# Side-chain changes in a minibinder against a clostridial UPF0237 protein

The starting design was a 72-residue minibinder, modelled with its strands and loops lying against a helix and an adjacent strand of its target, the UPF0237 protein DFJ81_06395 from Clostridia. All structures and changes in binding described here were computed, not measured at the bench.

Target sequence, possibly one domain of the protein: MTKALISVTGQDTTGIIARVATKLSELNINILDITQTILSGCFTMMMVVDLDGAQMEFAAVDEAFQPIREEMHLNIHLQRMDIFDAMHRI

Starting binder sequence: DIVREAIRIAKEVAGGDAKAYVSKRGNFVVVPDVRRPSSGRRREVAVVFKADVSVAEIRRRLSEAVDRVLAN

Predicted structure:
């Protein structure tokens, strides 16, 4: 399982979750978890997704979000998760 | 269909509308639209479920999510 973290920040407007979730479904990317909050009108959402279903490279997935960034004025960052990081404990 | 049941529960708990978004691999996101009666303002909240989720767990998690919105 190749996990990625998607962070979305920007002005709180209706439909942000809908647009992002629909795009992920189109790319055959499974949503594993969502955490979302709104602080003083600033929307913040973190999603954990499974990239195994995507039939394209990570960079192409990232580019697929570009229309959403532009149309909704959102910061959307995709980051592959280091699956070994869970064992880090010093 | 567990997704249709989840939408129905979400509408009941939120007292309003709700939508769901399904990945092709079986997880789904339910998005109740919570309206505060005093102001009429709407706030969407999202909850993710695995395809094998129980109705009881759907109800519990959706109720908690909606209650958090209404408490703020």
């Amino acid at each position: 399982m190749t996990k990625a973290l998607i962070s979305v920040t920007g002005q709180d407007t209706t439909g942000i979750i809908a647009r992002v979730a629909t795009k992920l479904s189109e790319l055959n990317i499974n949503i594993l978890d969502i955490t979302q909050t709104i602080l003083s009108g600033c929307f913040t959402m973190m999603m954990v997704v499974d990239l195994d279903g995507a039939q394209m490279e990570f960079a192409a997935v990232d580019e697929a979000f570009q229309p959403i960034r532009e149309e909704m004025h959102l910061n959307i960052h995709l980051q592959r998760m280091d699956i070994f990081d869970a064992m880090h404990r010093i | 269909d567990i997704v249709r049941e989840a939408i129905r529960i979400a509408k009941e708990v939120a007292g309003g509308d709700a939508k769901a978004y399904v990945s092709k691999r079986g997880n789904f996101v339910v998005v109740p639209d919570v309206r505060r009666p005093s102001s009429g303002r709407r706030r969407e909240v999202a909850v993710v479920f695995k395809a094998d989720v129980s109705v009881a767990e759907i109800r519990r998690r959706l109720s908690e999510a909606v209650d958090r919105v209404l408490a703020n």

Three aliphatic residues on the binder's strands met a patch of target isoleucines: Val29 touched Ile31 and Ile34, Ala46 touched Ile17 and Ile34, and Val48 touched Ile31, Ile34 and also Asp33. Binder Tyr21 rested on the target helix, and the loop that followed it ran past target Ser25, Asn28 and Asn30. Binder Glu44 formed hydrogen bonds with target Gly15 and Gln36. Each change was made on the best design so far and judged against it.

## 1. N27E

Binder Asn27, a loop residue, lay against target Asn30 and hydrogen-bonded to the backbone of Ile31. With glutamate in its place, the design scored below the start and was set aside. It could not be placed reliably on the target. Asparagine can donate a hydrogen bond whereas a carboxylate can only accept one, so the link to the target backbone may have been lost.

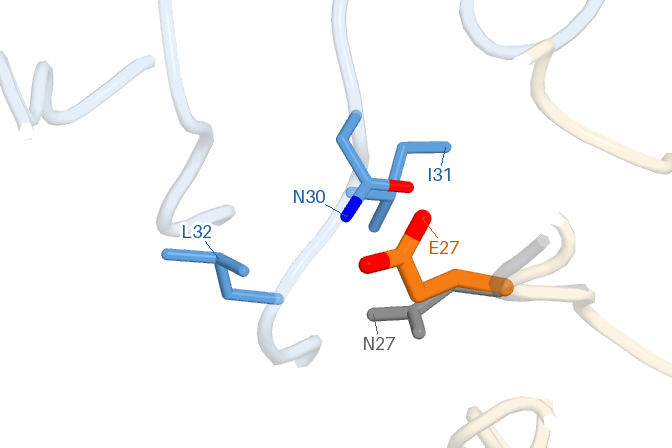
N27E laid onto the earlier pose, with the old side chain in gray, the new one in orange and target Asn30, Ile31 and Leu32 in blue. Each close-up shows one of several predicted models, with close polar atoms joined by dashes; the text goes by what most predictions agree on, which may be fewer bonds.

## 2. E44K

This change reversed the charge of Glu44, on the binder's third strand, whose side chain bonded to the backbone of target Gly15 while its own backbone bonded to Gln36. Lysine was predicted to be damaging and was not kept. No dependable binding arrangement emerged. Gly15 lies just before the target helix, and the exposed NH groups at the start of a helix generally suit a carboxylate far better than a cation.

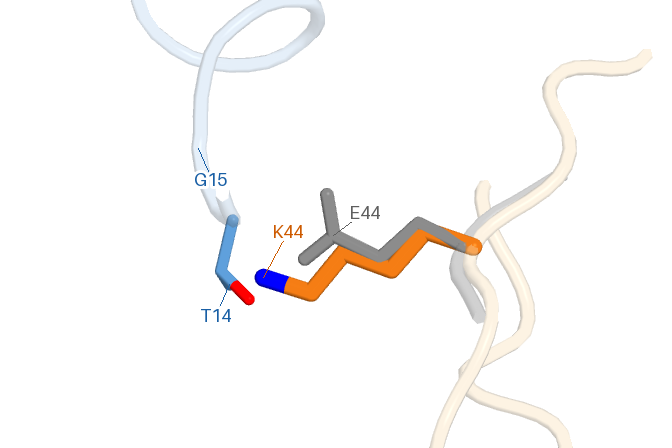
E44K superimposed on the earlier pose, beside target Thr14 and Gly15.

## 3. E44Q

Glutamine preserved the size of binder Glu44 while removing the charge from its contact with target Gly15. This design also underperformed in silico, and glutamate stayed. Its position on the target was uncertain, but together with the lysine result, the outcome suggested that the site called for a negative charge and that a polar group of similar shape was not enough.

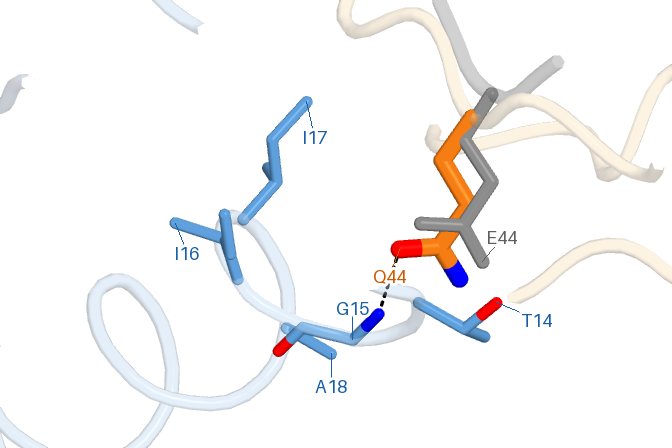
E44Q beside the target segment from Thr14 to Ala18.

## 4. R25K

Binder Arg25, in a loop, only grazed target Asn28, Asn30 and Gly53. Its exchange for lysine was predicted to be tolerated, without an advantage that would carry it forward. Lys25 formed a salt bridge with target Asp50, and the backbone of binder Ala46 gained a hydrogen bond to target Gln36. An ion pair at the edge of an interface often barely repays the cost of shedding water, which may explain the lack of benefit.

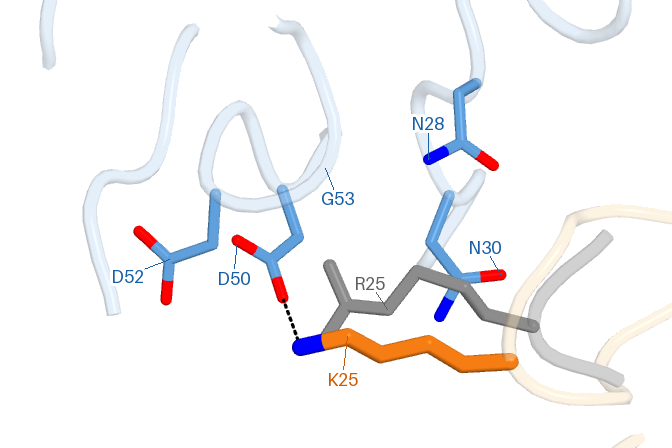
R25K with target Asn28, Asn30, Asp50, Asp52 and Gly53.

## 5. S23T

In the same binder loop, Ser23 both touched and hydrogen-bonded to target Asn30. Threonine, which keeps the hydroxyl and adds a methyl group, scored about level with the start and was not adopted. The modelled placement was unreliable, so it remained unclear whether the hydrogen bond survived or how the branch was accommodated.

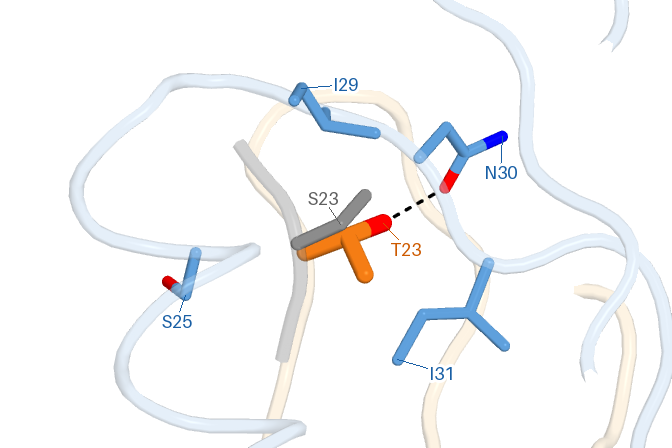
S23T near target Ser25, Ile29, Asn30 and Ile31.

## 6. Y21F

Tyr21, on the binder's first strand, lay over Ala18 and Ala21 of the target helix. Removing its hydroxyl left predicted binding essentially unchanged, and tyrosine was retained. Phenylalanine covered the same alanines, while binder Val31 picked up a contact with target Ile17. The hydroxyl therefore seemed dispensable on this flat, nonpolar part of the helix.

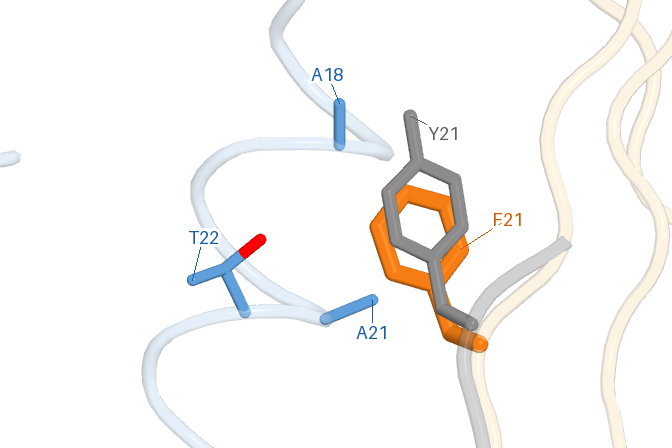
Y21F against target Ala18, Ala21 and Thr22.

## 7. V29S

Serine replaced Val29, which reached from the binder's second strand to target Ile31 and Ile34. The change was expected to reduce affinity and was dropped. The design had no well-defined position on the target. A smaller, polar side chain probably covered the isoleucines poorly, and serine also favors a strand less than valine does.

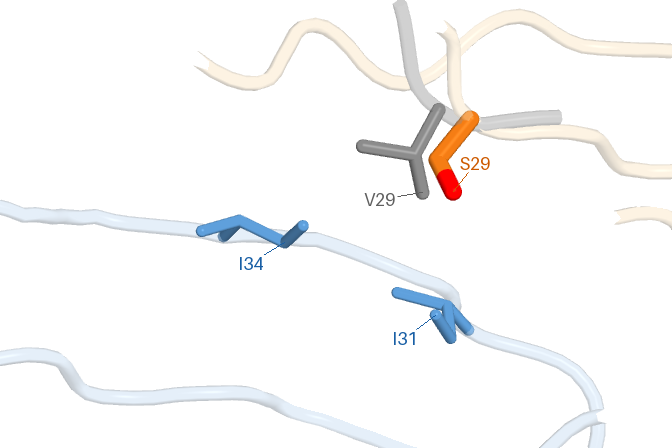
V29S facing target Ile31 and Ile34.

## 8. A46M

Ala46, on the binder's third strand, set its methyl group against target Ile17 and Ile34. Lengthening it to methionine gave a design that scored below the start, so alanine remained. The new contacts could not be established. Although methionine is chemically suited to isoleucines, the closely approaching chains may have left it no room.

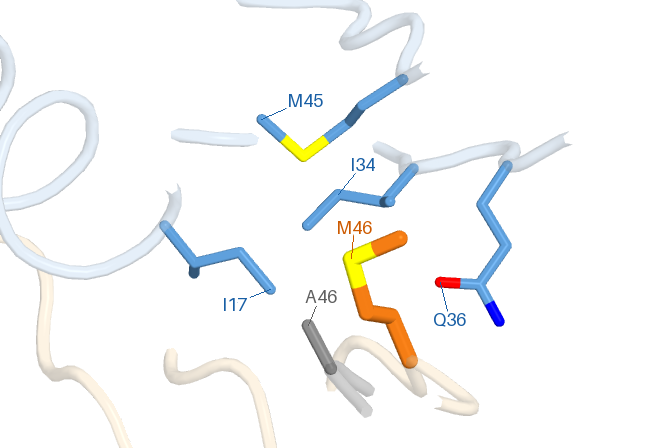
A46M among target Ile17, Ile34, Gln36 and Met45.

## 9. Y21R

Arginine took the place of binder Tyr21 over target Ala18 and Ala21. The design underperformed in silico and was discarded. No trustworthy complex was obtained. Since phenylalanine had been tolerated, the likely problem was the exchange of a flat aromatic ring for a flexible, charged chain that the alanines could not solvate.

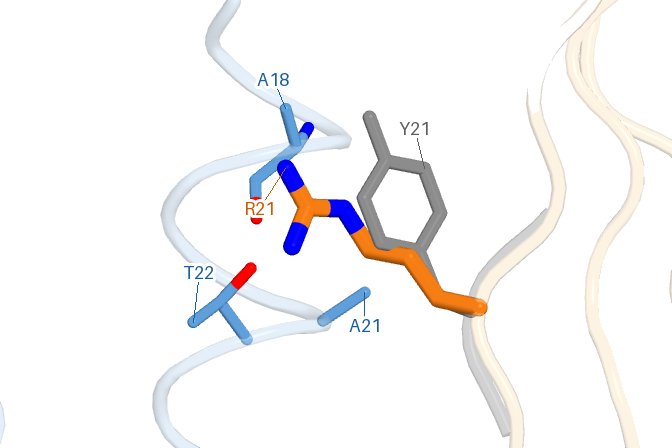
Y21R overlaid on the earlier pose, with target Ala18, Ala21 and Thr22.

## 10. V22S

Binder Val22, at the start of the loop, hydrogen-bonded to target Ser25 through its backbone. Serine here was predicted to be advantageous, and this became the best design so far.

The backbone bond persisted, and the differences appeared among the neighbors. Binder Tyr21 now also touched target Thr22, binder Ser23 reached target Asn28 but lost its hydrogen bond to Asn30, and the backbone of binder Lys24 bonded to Asn28. Removing the branched valine may have freed the loop to settle more closely against the target.

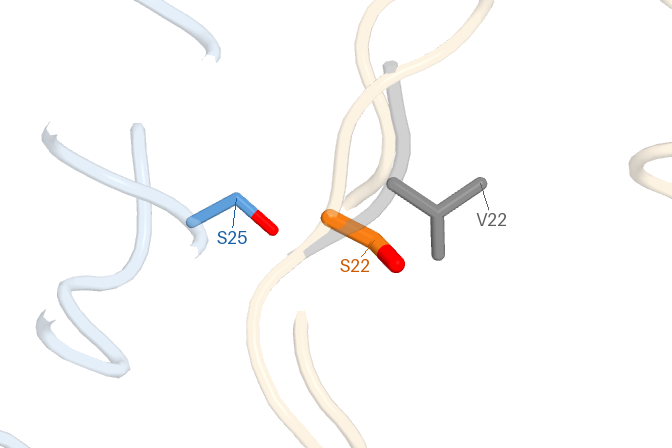
V22S next to target Ser25.

## 11. A46N

In the design carrying V22S, binder Ala46 touched target Ile17 and Ile34 and made a backbone hydrogen bond to Gln36. Changing it to asparagine was expected to reduce affinity greatly, and the change was rejected. The binder could no longer be placed with confidence. An amide is both larger and more polar than a methyl group, and it would probably have been crowded against isoleucines that offer it no hydrogen bonds.

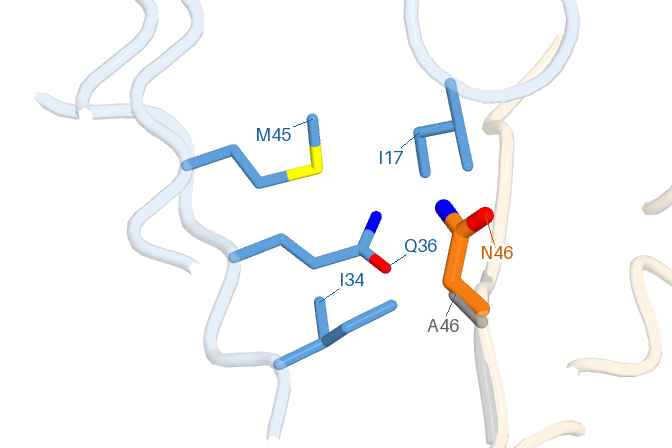
N46 of the A46N design laid onto the earlier pose, among target Ile17, Ile34, Gln36 and Met45.

## 12. S23A

Binder Ser23 now lay against target Asn28 and Asn30 without its original hydrogen bond. Trimmed to alanine, it gave a design that scored far above the best design so far, and V22S/S23A was carried forward. Ala23 kept both contacts and added target Ile29. A hydroxyl without a partner is costly to bury, so its removal plausibly let the methyl group nestle closer. Threonine, which had brought no gain in the starting design, had retained that hydroxyl.

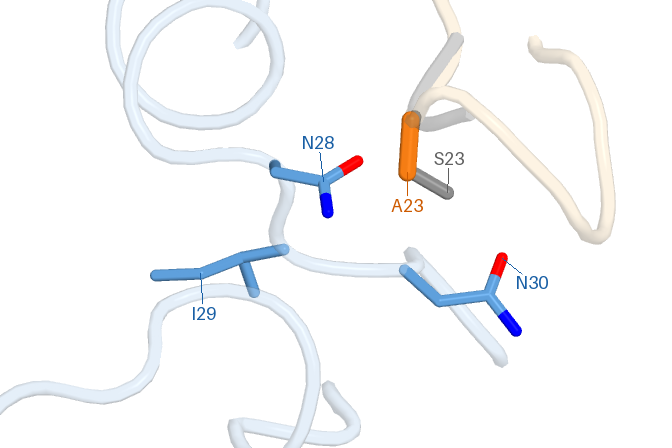
S23A against target Asn28, Ile29 and Asn30.

## 13. D67A

Asp67, in the binder's second helix, had no lasting contact with the target. The alanine design outperformed its parent in silico, making V22S/S23A/D67A the best design so far. Ala67 made no steady contact either, so the interface did not explain the gain. Alanine favors helices more than aspartate does and may have steadied the binder's own fold.

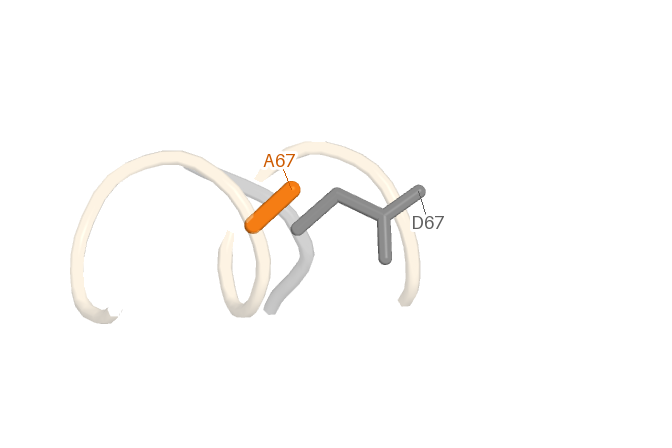
D67A, with no target residue near enough to be drawn.

## 14. S22P

Proline was introduced at binder Ser22, whose backbone bonded to target Ser25. The change was predicted to be severely damaging, and serine was kept. No reliable binding mode was found. Unlike valine and serine, proline lacks a backbone NH and tightly restricts the chain, so it could have broken the hydrogen bond, distorted the loop, or both.

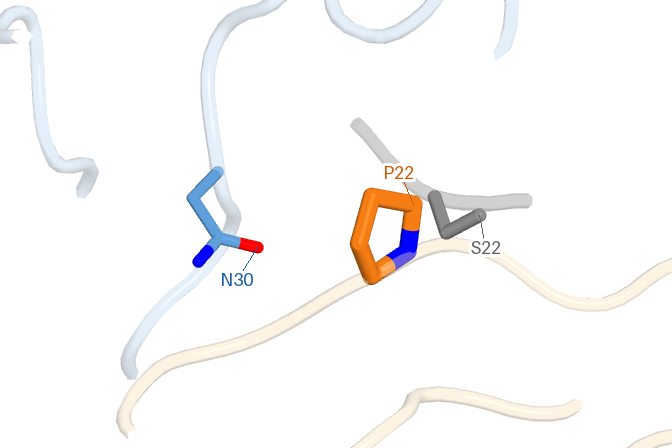
S22P shown with target Asn30.

## 15. N72Q

Asn72, the binder's C-terminal residue, did not engage the target consistently. Extending it to glutamine was neutral in the predictions and was not taken up. Gln72 likewise found no steady partner, as might be expected of a conservative change at a loose chain end.

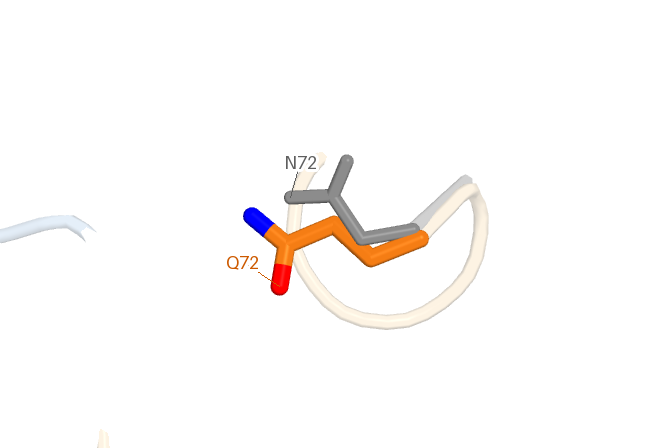
N72Q, with no target residue within drawing range.

## 16. R42P

Binder Arg42 made no persistent target contact, but it belonged to the strand bearing Glu44 and Ala46. With proline there, the design scored below the best design so far and was abandoned. Pro42 also lacked a steady contact, while binder Val48 regained one with target Ile31. These contacts did not account for the loss, although proline may have disturbed the strand that presented the interface residues.

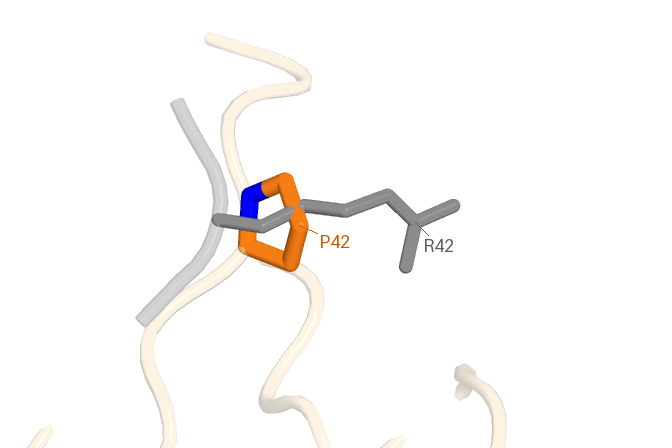
R42P, with no target residue close enough to appear.

## 17. A46S

Serine added only a hydroxyl to binder Ala46, which still touched target Ile17 and Ile34 and bonded through its backbone to Gln36. The design underperformed by a wide margin in silico, and alanine stayed. Its placement was unresolved. Taken with methionine and asparagine, the result pointed to a tight, nonpolar site that accepted neither extra bulk nor a polar group.

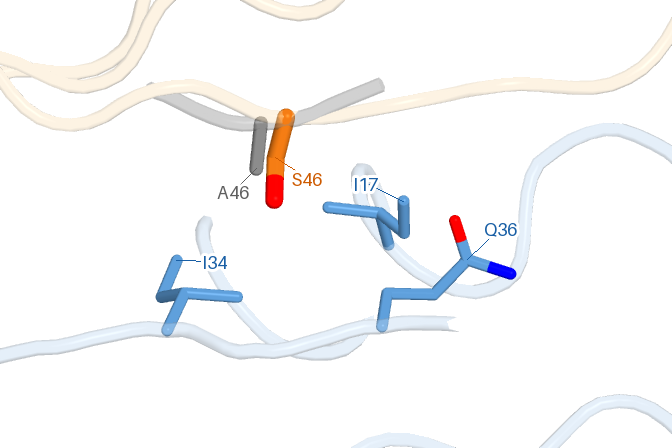
A46S facing target Ile17, Ile34 and Gln36.

## What the target wanted from a binder

The best design overall was V22S/S23A/D67A, which scored far above the start and had a confidently predicted interface.

Final binder sequence: DIVREAIRIAKEVAGGDAKAYSAKRGNFVVVPDVRRPSSGRRREVAVVFKADVSVAEIRRRLSEAVARVLAN

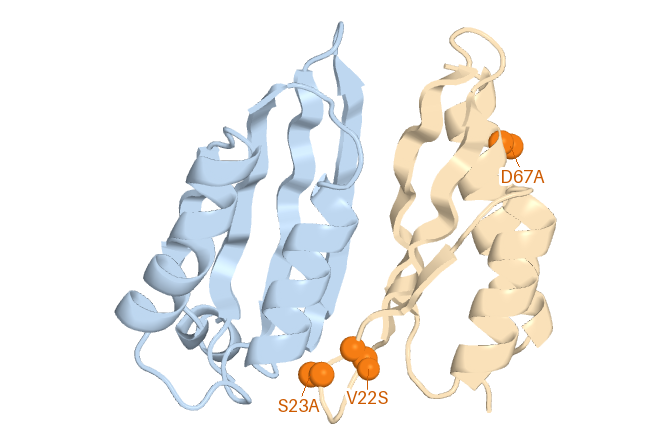
The whole final complex, with the target in pale blue, the binder in pale orange and the side chains changed by V22S/S23A/D67A as orange spheres.

The predictions favored a close-fitting nonpolar center over target Ile17, Ile31 and Ile34, supplied in the final model by binder Val29, Val31, Ala46 and Val48. Alanine was preferred to every alternative tried at position 46, and valine to serine at 29; positions 31 and 48 were not varied. Beside this center, they favored an aromatic ring at binder position 21, asparagine at 27 and glutamate at 44, which in the final model bonded to the backbone of target Ile17 and Ala18. Binder Arg43 added a salt bridge to target Asp12, although its contribution was not tested.

In the binder loop facing target Ser25 to Asn30, the predictions favored small residues, serine at 22 and alanine at 23, with the backbone supplying hydrogen bonds. Away from the interface, they preferred alanine at helical position 67. They argued against polar side chains on the isoleucine patch, added bulk at 46, loss of the negative charge at 44, arginine at 21, glutamate at 27, and proline at 22 or 42.